The target is an anaerobic benzoate catabolism transcriptional regulator from Enhygromyxa salina, or possibly one domain of it. The binding site is mostly helical and mixes aromatic and aliphatic side chains with charged ones, while loops supply the rest.

Target sequence: MDIEERPNWGPSEVELGRHLRQLRLDLSLGEEQVATRSGLQIEVIRALELGQHAADVDTLRSFAQALDMGLGELFTLWERQVLARRWGV

The binder is a nanobody of 122 residues, with this starting sequence: QVQLQESGGGLVQAGGSLRLSCAASGNILFIFLMGWYRQAPGKERELVAGITISGITKYADSVKGRFTISRDNAKNTVYLQMNSLKPEDTAVYYCAVLAVTPSRPLRLYDYWGQGTQVTVSS

Predicted complex (target, then binder):
């Protein structure tokens, strides 16, 4: 069956950045700790958290790994915010 | 590219049951939401039921107690068990997913199936 990809709406890079920042803060980690553990430059960490960096899969995976989690867990933890925006819950 | 394969629609008598299925495949990192929307002639498309990866569900008030949504995360497949069907359930039912795909920048995308007709006769 042919399935046509349709335009979507969803949280912006800013909302993902807020989620990344909150995950870091919840673990009591500093930006420099995440930079060291991820191998990303601290400027990349800051830009990701502000939604100012075009994240790709590998960059986001490196960030998640610095928090001792996989991408799947990172997205699962974001689920509530995505749900609240989409379904008002 | 994401593809949604729907099945299970058809014609059924009032009081009857149908089970819809929808499998998602393609270039997907993570599916947040899977669900079913419906659209009857002259009406706007409405959410029927949705389910998250952790199993949180939402139902339209008009289908609560009659419809059950479930999800097989290993198969990226969502199911809608529709019991006690009424003529007012007649509509085209669309599978929809909200997903992250490996694009630049990473984004949430809504993907829609082609739709499957459900017709409930009196």
């Amino acid at each position: 069956m042919d399935i046509e990809e349709r335009p979507n709406w969803g949280p912006s890079e800013v909302e993902l950045g807020r989620h990344l920042r909150q995950l870091r803060l919840d673990l009591s980690l500093g930006e420099e700790q995440v930079a060291t553990r991820s191998g990303l430059q601290i400027e990349v960490i800051r830009a990701l958290e502000l939604g100012q960096h075009a994240a790709d899969v590998d960059t986001l995976r490196s960030f998640a790994q610095a928090l001792d989690m996989g991408l799947g867990e990172l997205f699962t933890l974001w689920e509530r915010q995505v749900l609240a925006r989409r379904w008002g819950v | 590219q994401v593809q949604l394969q729907e099945s299970g629609g058809g014609l059924v008598q009032a009081g009857g049951s149908l089970r819809l299925s929808c499998a998602a495949s393609g270039n997907i990192l993570f599916i947040f939401l899977m669900g079913w929307y419906r659209q009857a002639p002259g009406k706007e498309r409405e959410l029927v039921a949705g389910i998250t990866i952790s199993g949180i569900t939402k139902y339209a008030d008009s289908v609560k107690g009659r419809f059950t949504i479930s999800r097989d995360n290993a198969k990226n497949t969502v199911y809608l068990q529709m019991n006690s069907l009424k003529p007012e359930d007649t509509a085209v039912y669309y599978c929809a997913v909200l997903a992250v795909t490996p694009s630049r920048p990473l984004r949430l995308y809504d993907y829609w199936g082609q739709g499957t007709q459900v017709t409930v006769s009196s």

Both chains are numbered sequentially, with no antibody numbering scheme. All structures and binding changes here are computed from predicted interfaces, and none is measured. Each candidate mutates the template, meaning the best nanobody so far, and its mutations are kept only if it improves on that template.

## Candidate 1: Lys58Asn

The predicted effect of Lys58Asn on binding, judged against the starting template, is a reduction. In CDR2, lysine and asparagine both rest against target Trp87, but binder Leu98 loses its contact with target Arg86. Lysine's longer hydrocarbon stem may cover an indole ring better than a short amide can.

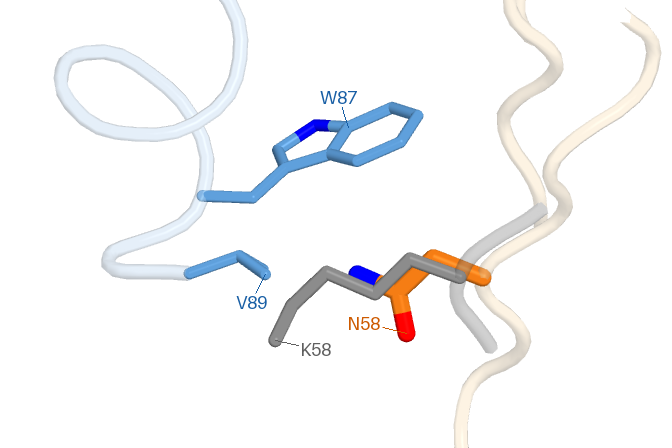
Lys58Asn beside target Trp87 and Val89, with the old side chain gray, the new one orange and target residues blue. Only one of the repeated predictions is pictured each time, with dashes for its possible hydrogen bonds; the text counts only contacts that most of the models share.

## Candidate 2: Leu98Arg

In the Leu98Arg variant, modelled recognition of the target is poorer than in the template. This CDR3 leucine lies against target Arg86, whereas arginine hydrogen-bonds to the backbone of target Pro7 and Gly10. The nanobody shifts, and its Phe32 leaves target Glu79 and Val82. The new polar bonds apparently do not repay the lost packing.

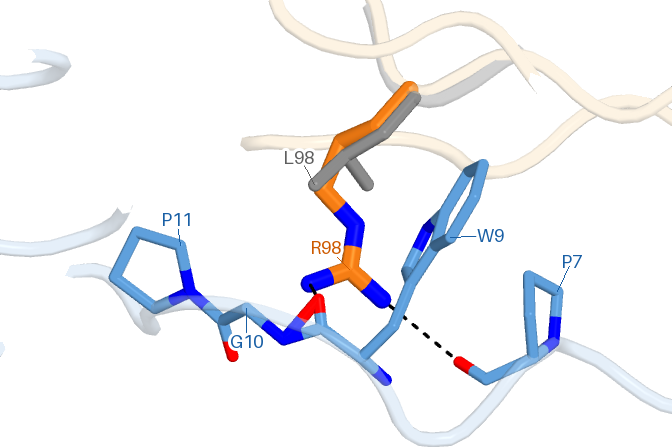
Leu98Arg near target Pro7, Trp9 and Gly10, with the old binder laid onto the new pose.

## Candidate 3: Leu106Val+Leu108Arg

Leu106Val+Leu108Arg is expected to weaken the complex greatly. In the template's CDR3, Leu106 nestles among target Ala55, Asp56, Val57 and Leu60, and Leu108 meets target Trp78 and Val82. The mutant cannot be placed reliably on the target. Shortening one hydrophobic side chain and charging the other could each be responsible.

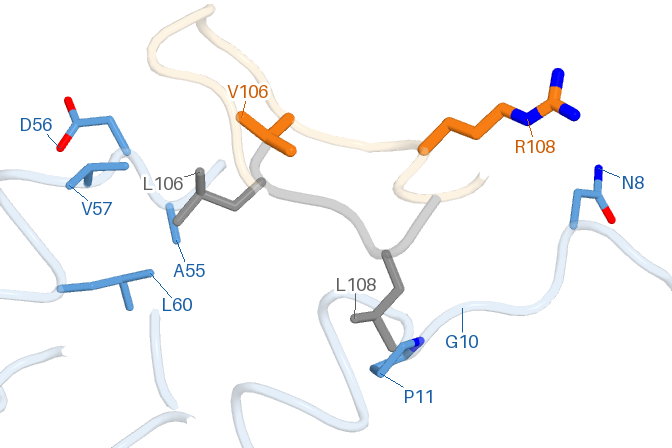
Leu106Val+Leu108Arg, with target residues including Ala55, Asp56, Val57 and Leu60.

## Candidate 4: Thr52Asn+Ile56Thr

For Thr52Asn+Ile56Thr, the model predicts impaired binding. In CDR2, Asn52 still touches target Glu79 but lacks threonine's hydrogen bond to it and its contact with target Leu83, which binder residue 56 continues to touch. Binder Ser54 also loses its bond to that glutamate, and a new one from the binder's Ile53 backbone seems insufficient compensation.

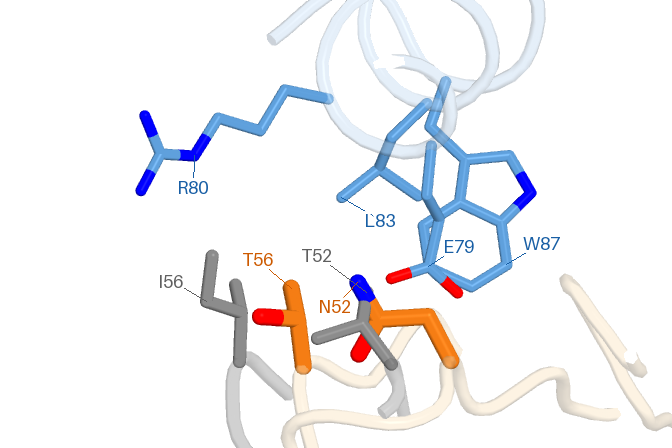
Thr52Asn+Ile56Thr beside target Glu79, Arg80, Leu83 and Trp87.

## Candidate 5: Phe30Trp+Arg104Pro

Taken as a pair, Phe30Trp+Arg104Pro appears to favor binding in the model, and it becomes the template. In CDR1, Trp30 keeps the contacts with target Gly72 and Phe75 but not Thr76. In CDR3, Pro104 stays against target Asp56 without arginine's salt bridge. The pose moves, and binder Leu29 leaves target Val57. These losses do not explain the gain, though a broader ring or a stiffer loop might.

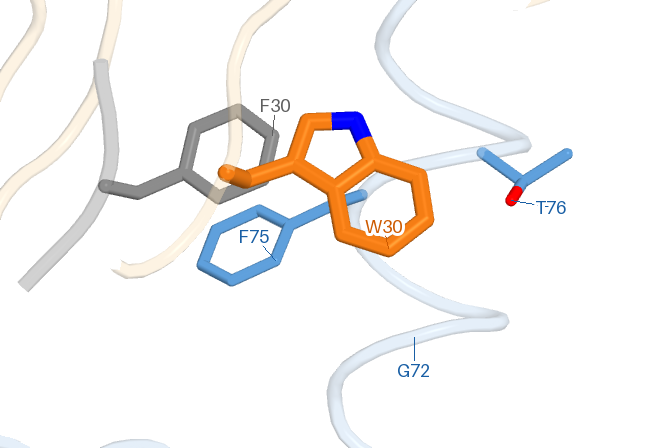
Phe30Trp beside target Gly72, Phe75 and Thr76.

## Candidate 6: Trp30Tyr+Gly50Leu

I'd call Trp30Tyr+Gly50Leu a heavy loser for predicted binding. Tyr30 holds target Phe75 but gives up Gly72, while Leu50 in CDR2 presses on target Trp87, which glycine only grazes. The nanobody moves, separating its Phe32 from target Phe75 and its Leu33 and Leu98 from target Arg86. Either mutation could drive this rearrangement.

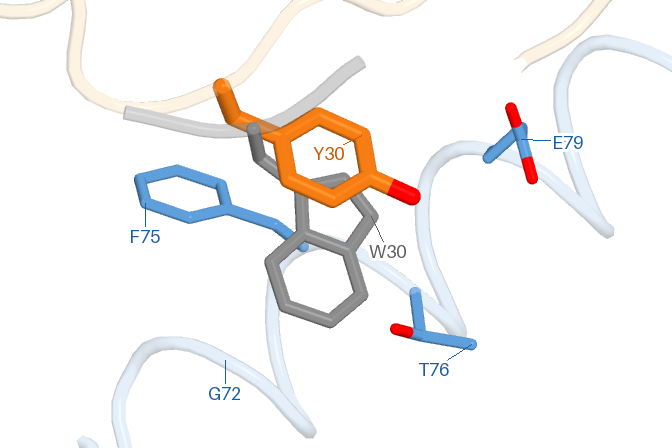
Trp30Tyr beside target Gly72, Phe75, Thr76 and Glu79.

## Candidate 7: Trp30Val+Tyr109Phe

The computed effect of Trp30Val+Tyr109Phe is a reduction in binding. Valine reaches target Phe75 but not Gly72, and CDR3 residue 109 makes no lasting contact in either form. Binder Val100 gains target Trp78, but binder Leu33 and Pro104 lose target Arg86 and Asp56, respectively. The missing indole is the likelier cause, although it is not tested alone.

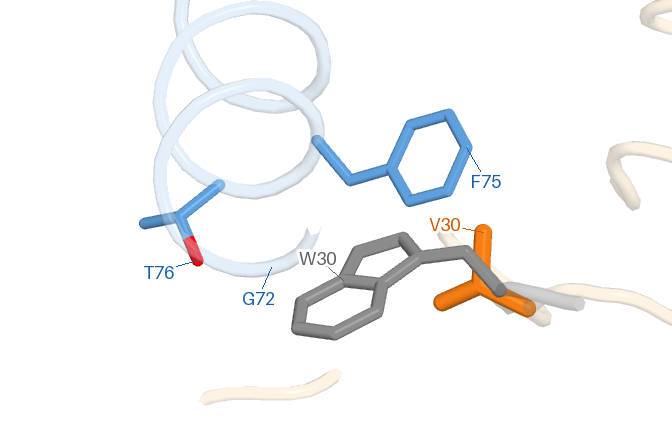
Trp30Val beside target Gly72, Phe75 and Thr76.

## Candidate 8: Leu106Asp

In the Leu106Asp variant, predicted recognition is far poorer than in the template. Leucine fits against target Asp56, Val57 and Leu60, whereas aspartate finds no stable partner and the pose changes. A carboxylate is costly to bury among hydrophobic side chains, and the target's own aspartate probably repels it.

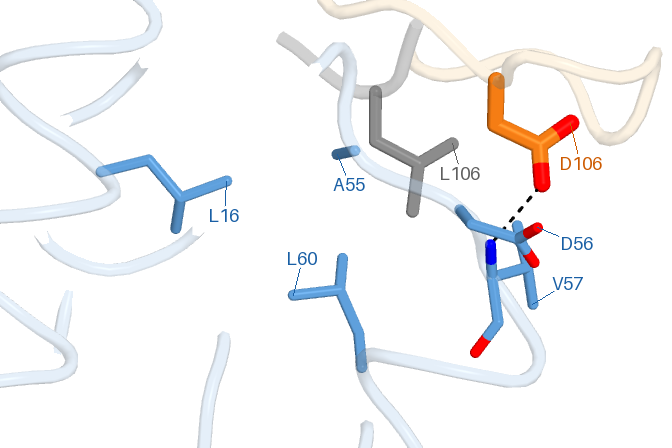
Leu106Asp near target Leu16, Ala55, Asp56, Val57 and Leu60.

## Candidate 9: Phe32Leu+Arg107Lys

Phe32Leu+Arg107Lys is expected to leave the strength of the complex about unchanged, so the template stays. In CDR1, Leu32 keeps target Trp78 and Val82 but loses Phe75 and Glu79. In CDR3, Lys107 touches target Ser12 and Glu13 without arginine's salt bridge to the latter. New contacts elsewhere, including binder Ile56 with target Arg80 and binder Lys58 with target Val89, may offset the losses.

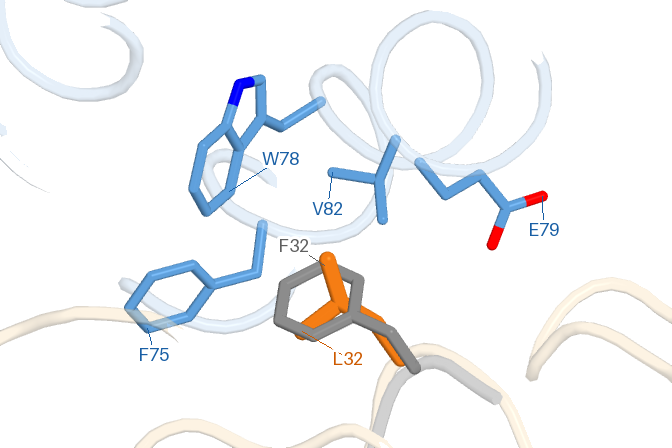
Phe32Leu beside target Phe75, Trp78, Glu79 and Val82.

## Candidate 10: Gly50Leu

For Gly50Leu alone, the model predicts impaired binding. Leucine again turns a glancing contact with target Trp87 into a full one, but binder Thr52 loses that tryptophan, and binder Leu33 and Leu98 trade target Arg86 for Trp9. Added bulk here seems to displace its neighbors. The larger drop in candidate 6 suggests that Trp30Tyr adds harm there.

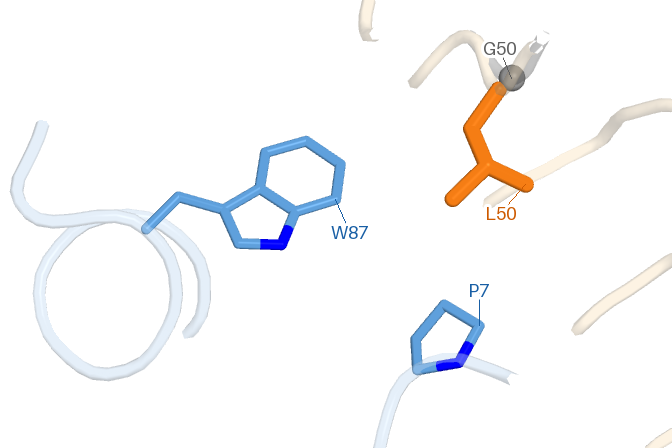
Gly50Leu near target Pro7 and Trp87, with the old binder laid onto the new pose.

## Candidate 11: Phe32Met

Taken on its own, Phe32Met appears to disfavor binding in the model. Like leucine, methionine keeps target Trp78 and Val82 while losing Phe75 and Glu79. This time nothing is gained elsewhere, and binder Pro104 and Leu108 lose target Asp56 and Val82, respectively. That difference may be why candidate 9 breaks even and this one does not.

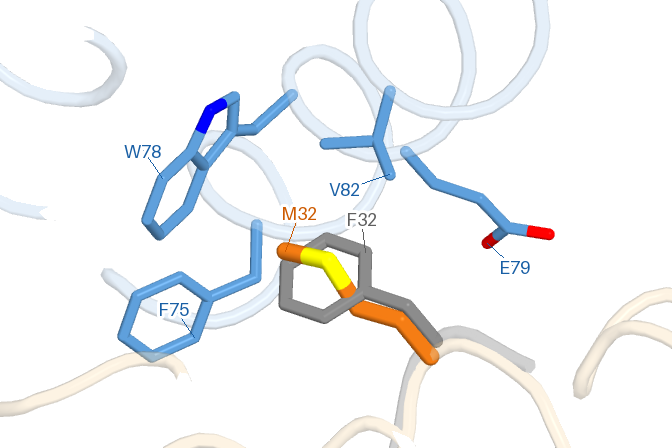
Phe32Met beside target Phe75, Trp78, Glu79 and Val82.

## Candidate 12: Gly50Val+Ile51Pro

I'd call Gly50Val+Ile51Pro a loser by a wide margin for predicted binding. Both original CDR2 residues merely brush target Trp87, and the mutant yields no trustworthy pose to inspect. Valine may crowd the space that glycine leaves open, while proline removes a backbone hydrogen-bond donor and could distort the strand.

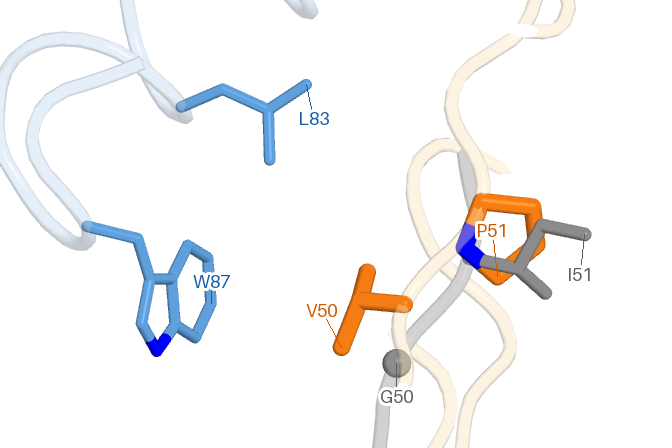
Gly50Val+Ile51Pro with target Leu83 and Trp87.

## Candidate 13: Thr57Asn+Val100Glu

The predicted effect of Thr57Asn+Val100Glu is a large reduction in binding. In the template, CDR2 Thr57 skims target Trp87, and CDR3 Val100 lightly touches target Phe75 and Trp78. The mutant's placement is too uncertain for its contacts to explain the result. A charge beside those aromatic rings is a plausible cause, but Thr57Asn may contribute.

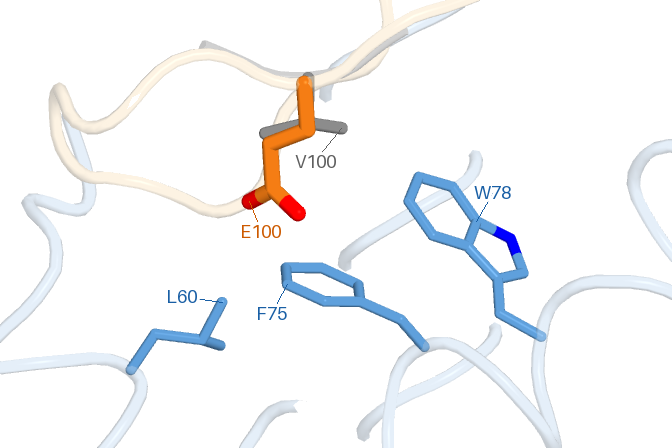
Val100Glu near target Leu60, Phe75 and Trp78, with the variant laid onto the template's pose.

## Candidate 14: Ile51Tyr+Leu106His

In the Ile51Tyr+Leu106His variant, computed recognition is much poorer than in the template. Tyr51, like isoleucine, hardly reaches target Trp87. His106 makes a backbone hydrogen bond with target Val57 but abandons leucine's packing on target Asp56, Val57 and Leu60. The nanobody repositions, bringing its framework residues Tyr37 and Arg45 onto the target. A polar ring probably suits this patch poorly.

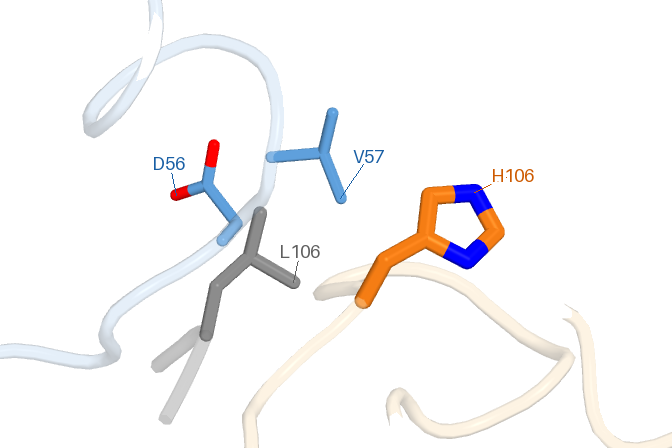
Leu106His near target Asp56 and Val57, with the old binder laid onto the new pose.

## Candidate 15: Leu33Ile

Leu33Ile is expected to strengthen the complex, and it joins the template. Both isomers sit in CDR1 against target Arg86 and Trp87, so the contacts do not explain the gain. Isoleucine branches closer to the backbone, which may improve the fit or steady the local conformation.

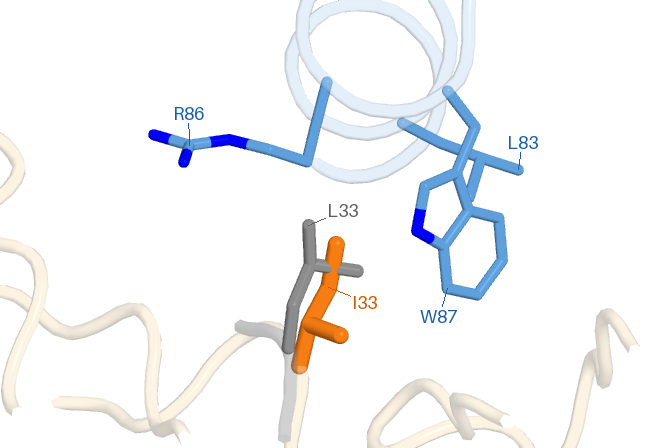
Leu33Ile beside target Leu83, Arg86 and Trp87.

## Candidate 16: Thr52Asn+Arg107Lys

For Thr52Asn+Arg107Lys, the model predicts impaired binding. Asn52 keeps the hydrogen bond to target Glu79 and trades target Trp87 for Leu83, while Lys107 loses the salt bridge to target Glu13 and has no steady partner. The pose shifts, and binder Ser54 loses its bond to target Glu79, as in candidate 4. The repetition suggests that asparagine disturbs this neighbor.

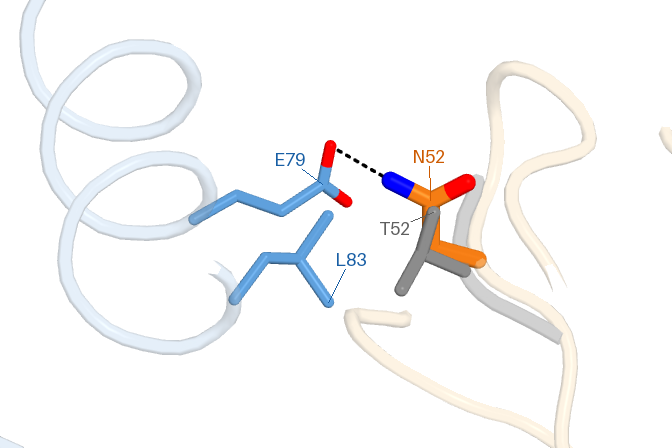
Thr52Asn near target Glu79 and Leu83, with the old binder laid onto the new pose.

## Candidate 17: Thr52Ser+Asp110Glu

Taken together, Thr52Ser+Asp110Glu appears to favor binding in the model, and both mutations enter the template. Ser52 preserves the hydrogen bond to target Glu79 and now leans on target Leu83, as does binder Ile33. In CDR3, the longer Glu110 exchanges a salt bridge with target Arg86 for a hydrogen bond to target Trp9. Each mutation keeps its functional group while adjusting size, and either could supply the gain.

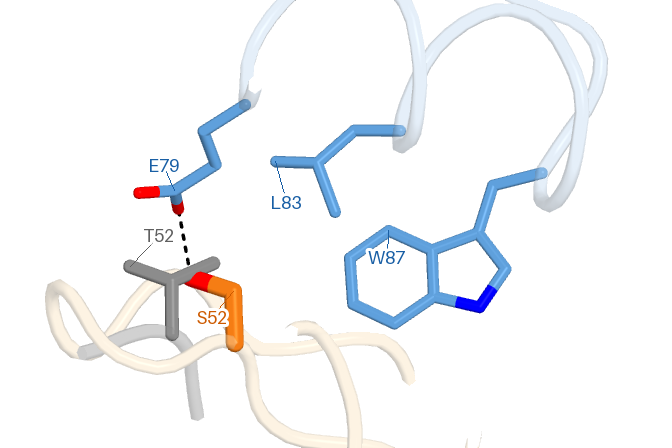
Thr52Ser beside target Glu79, Leu83 and Trp87.

## Candidate 18: Trp30Tyr+Leu106Phe

I'd call Trp30Tyr+Leu106Phe a severe loser for predicted binding. Tyr30 gains a hydrogen bond to target Thr76 but again loses Gly72. Phe106 touches the same residues as leucine yet lacks its backbone hydrogen bond with target Ala55, and binder Pro104 leaves target Asp56. The larger ring may push the loop out of position, though the mutations cannot be judged separately.

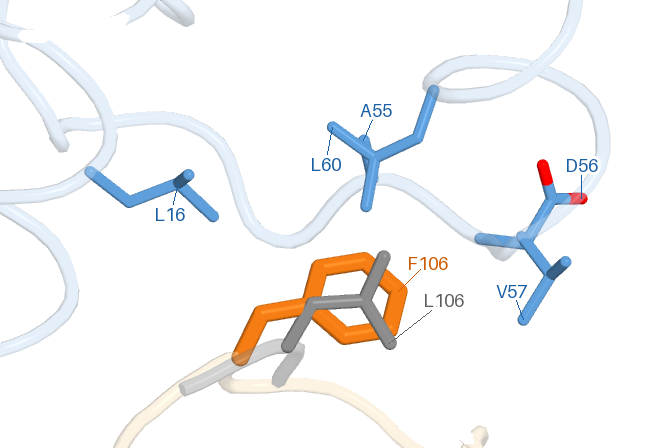
Leu106Phe near target Leu16, Ala55, Asp56, Val57 and Leu60.

## What the predictions favor

The best design is candidate 17, which carries Phe30Trp+Leu33Ile+Thr52Ser+Arg104Pro+Asp110Glu and is predicted to bind far better than the starting nanobody.

Final sequence: QVQLQESGGGLVQAGGSLRLSCAASGNILWIFIMGWYRQAPGKERELVAGISISGITKYADSVKGRFTISRDNAKNTVYLQMNSLKPEDTAVYYCAVLAVTPSPPLRLYEYWGQGTQVTVSS

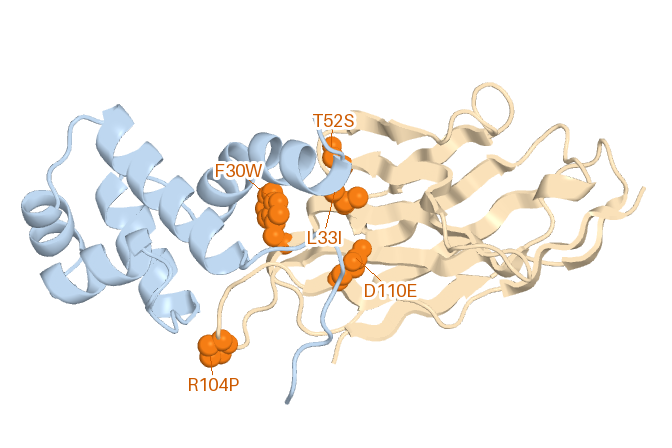
The final complex, with the target pale blue, the binder pale orange and side chains that differ from the start as orange spheres.

The predictions favor closely fitted hydrophobic side chains across the target's helical surface. Binder Trp30 covers target Gly72 and Phe75, binder Phe32 spans target Phe75, Trp78, Glu79 and Val82, and binder Ile33 meets target Leu83, Arg86 and Trp87. In CDR3, they favor leucine at 98, 108 and especially 106, beside target Val57 and Leu60. Every candidate that replaces Leu106 fares far worse, although only aspartate is tested alone. Binder Pro104 is favored in company with Trp30.

Around this core, the favored binder offers small hydroxyl side chains at 52 and 54 to target Glu79, Lys58 to target Trp87, Arg107 to target Glu13 and Glu110 to target Trp9. The predictions argue against bulk at binder position 50 and against the charges tried at 98 and 106. Less certainly, because the evidence comes from paired mutations, they also disfavor charges at 100 and 108, proline at 51, asparagine at 52, and tyrosine or valine at 30.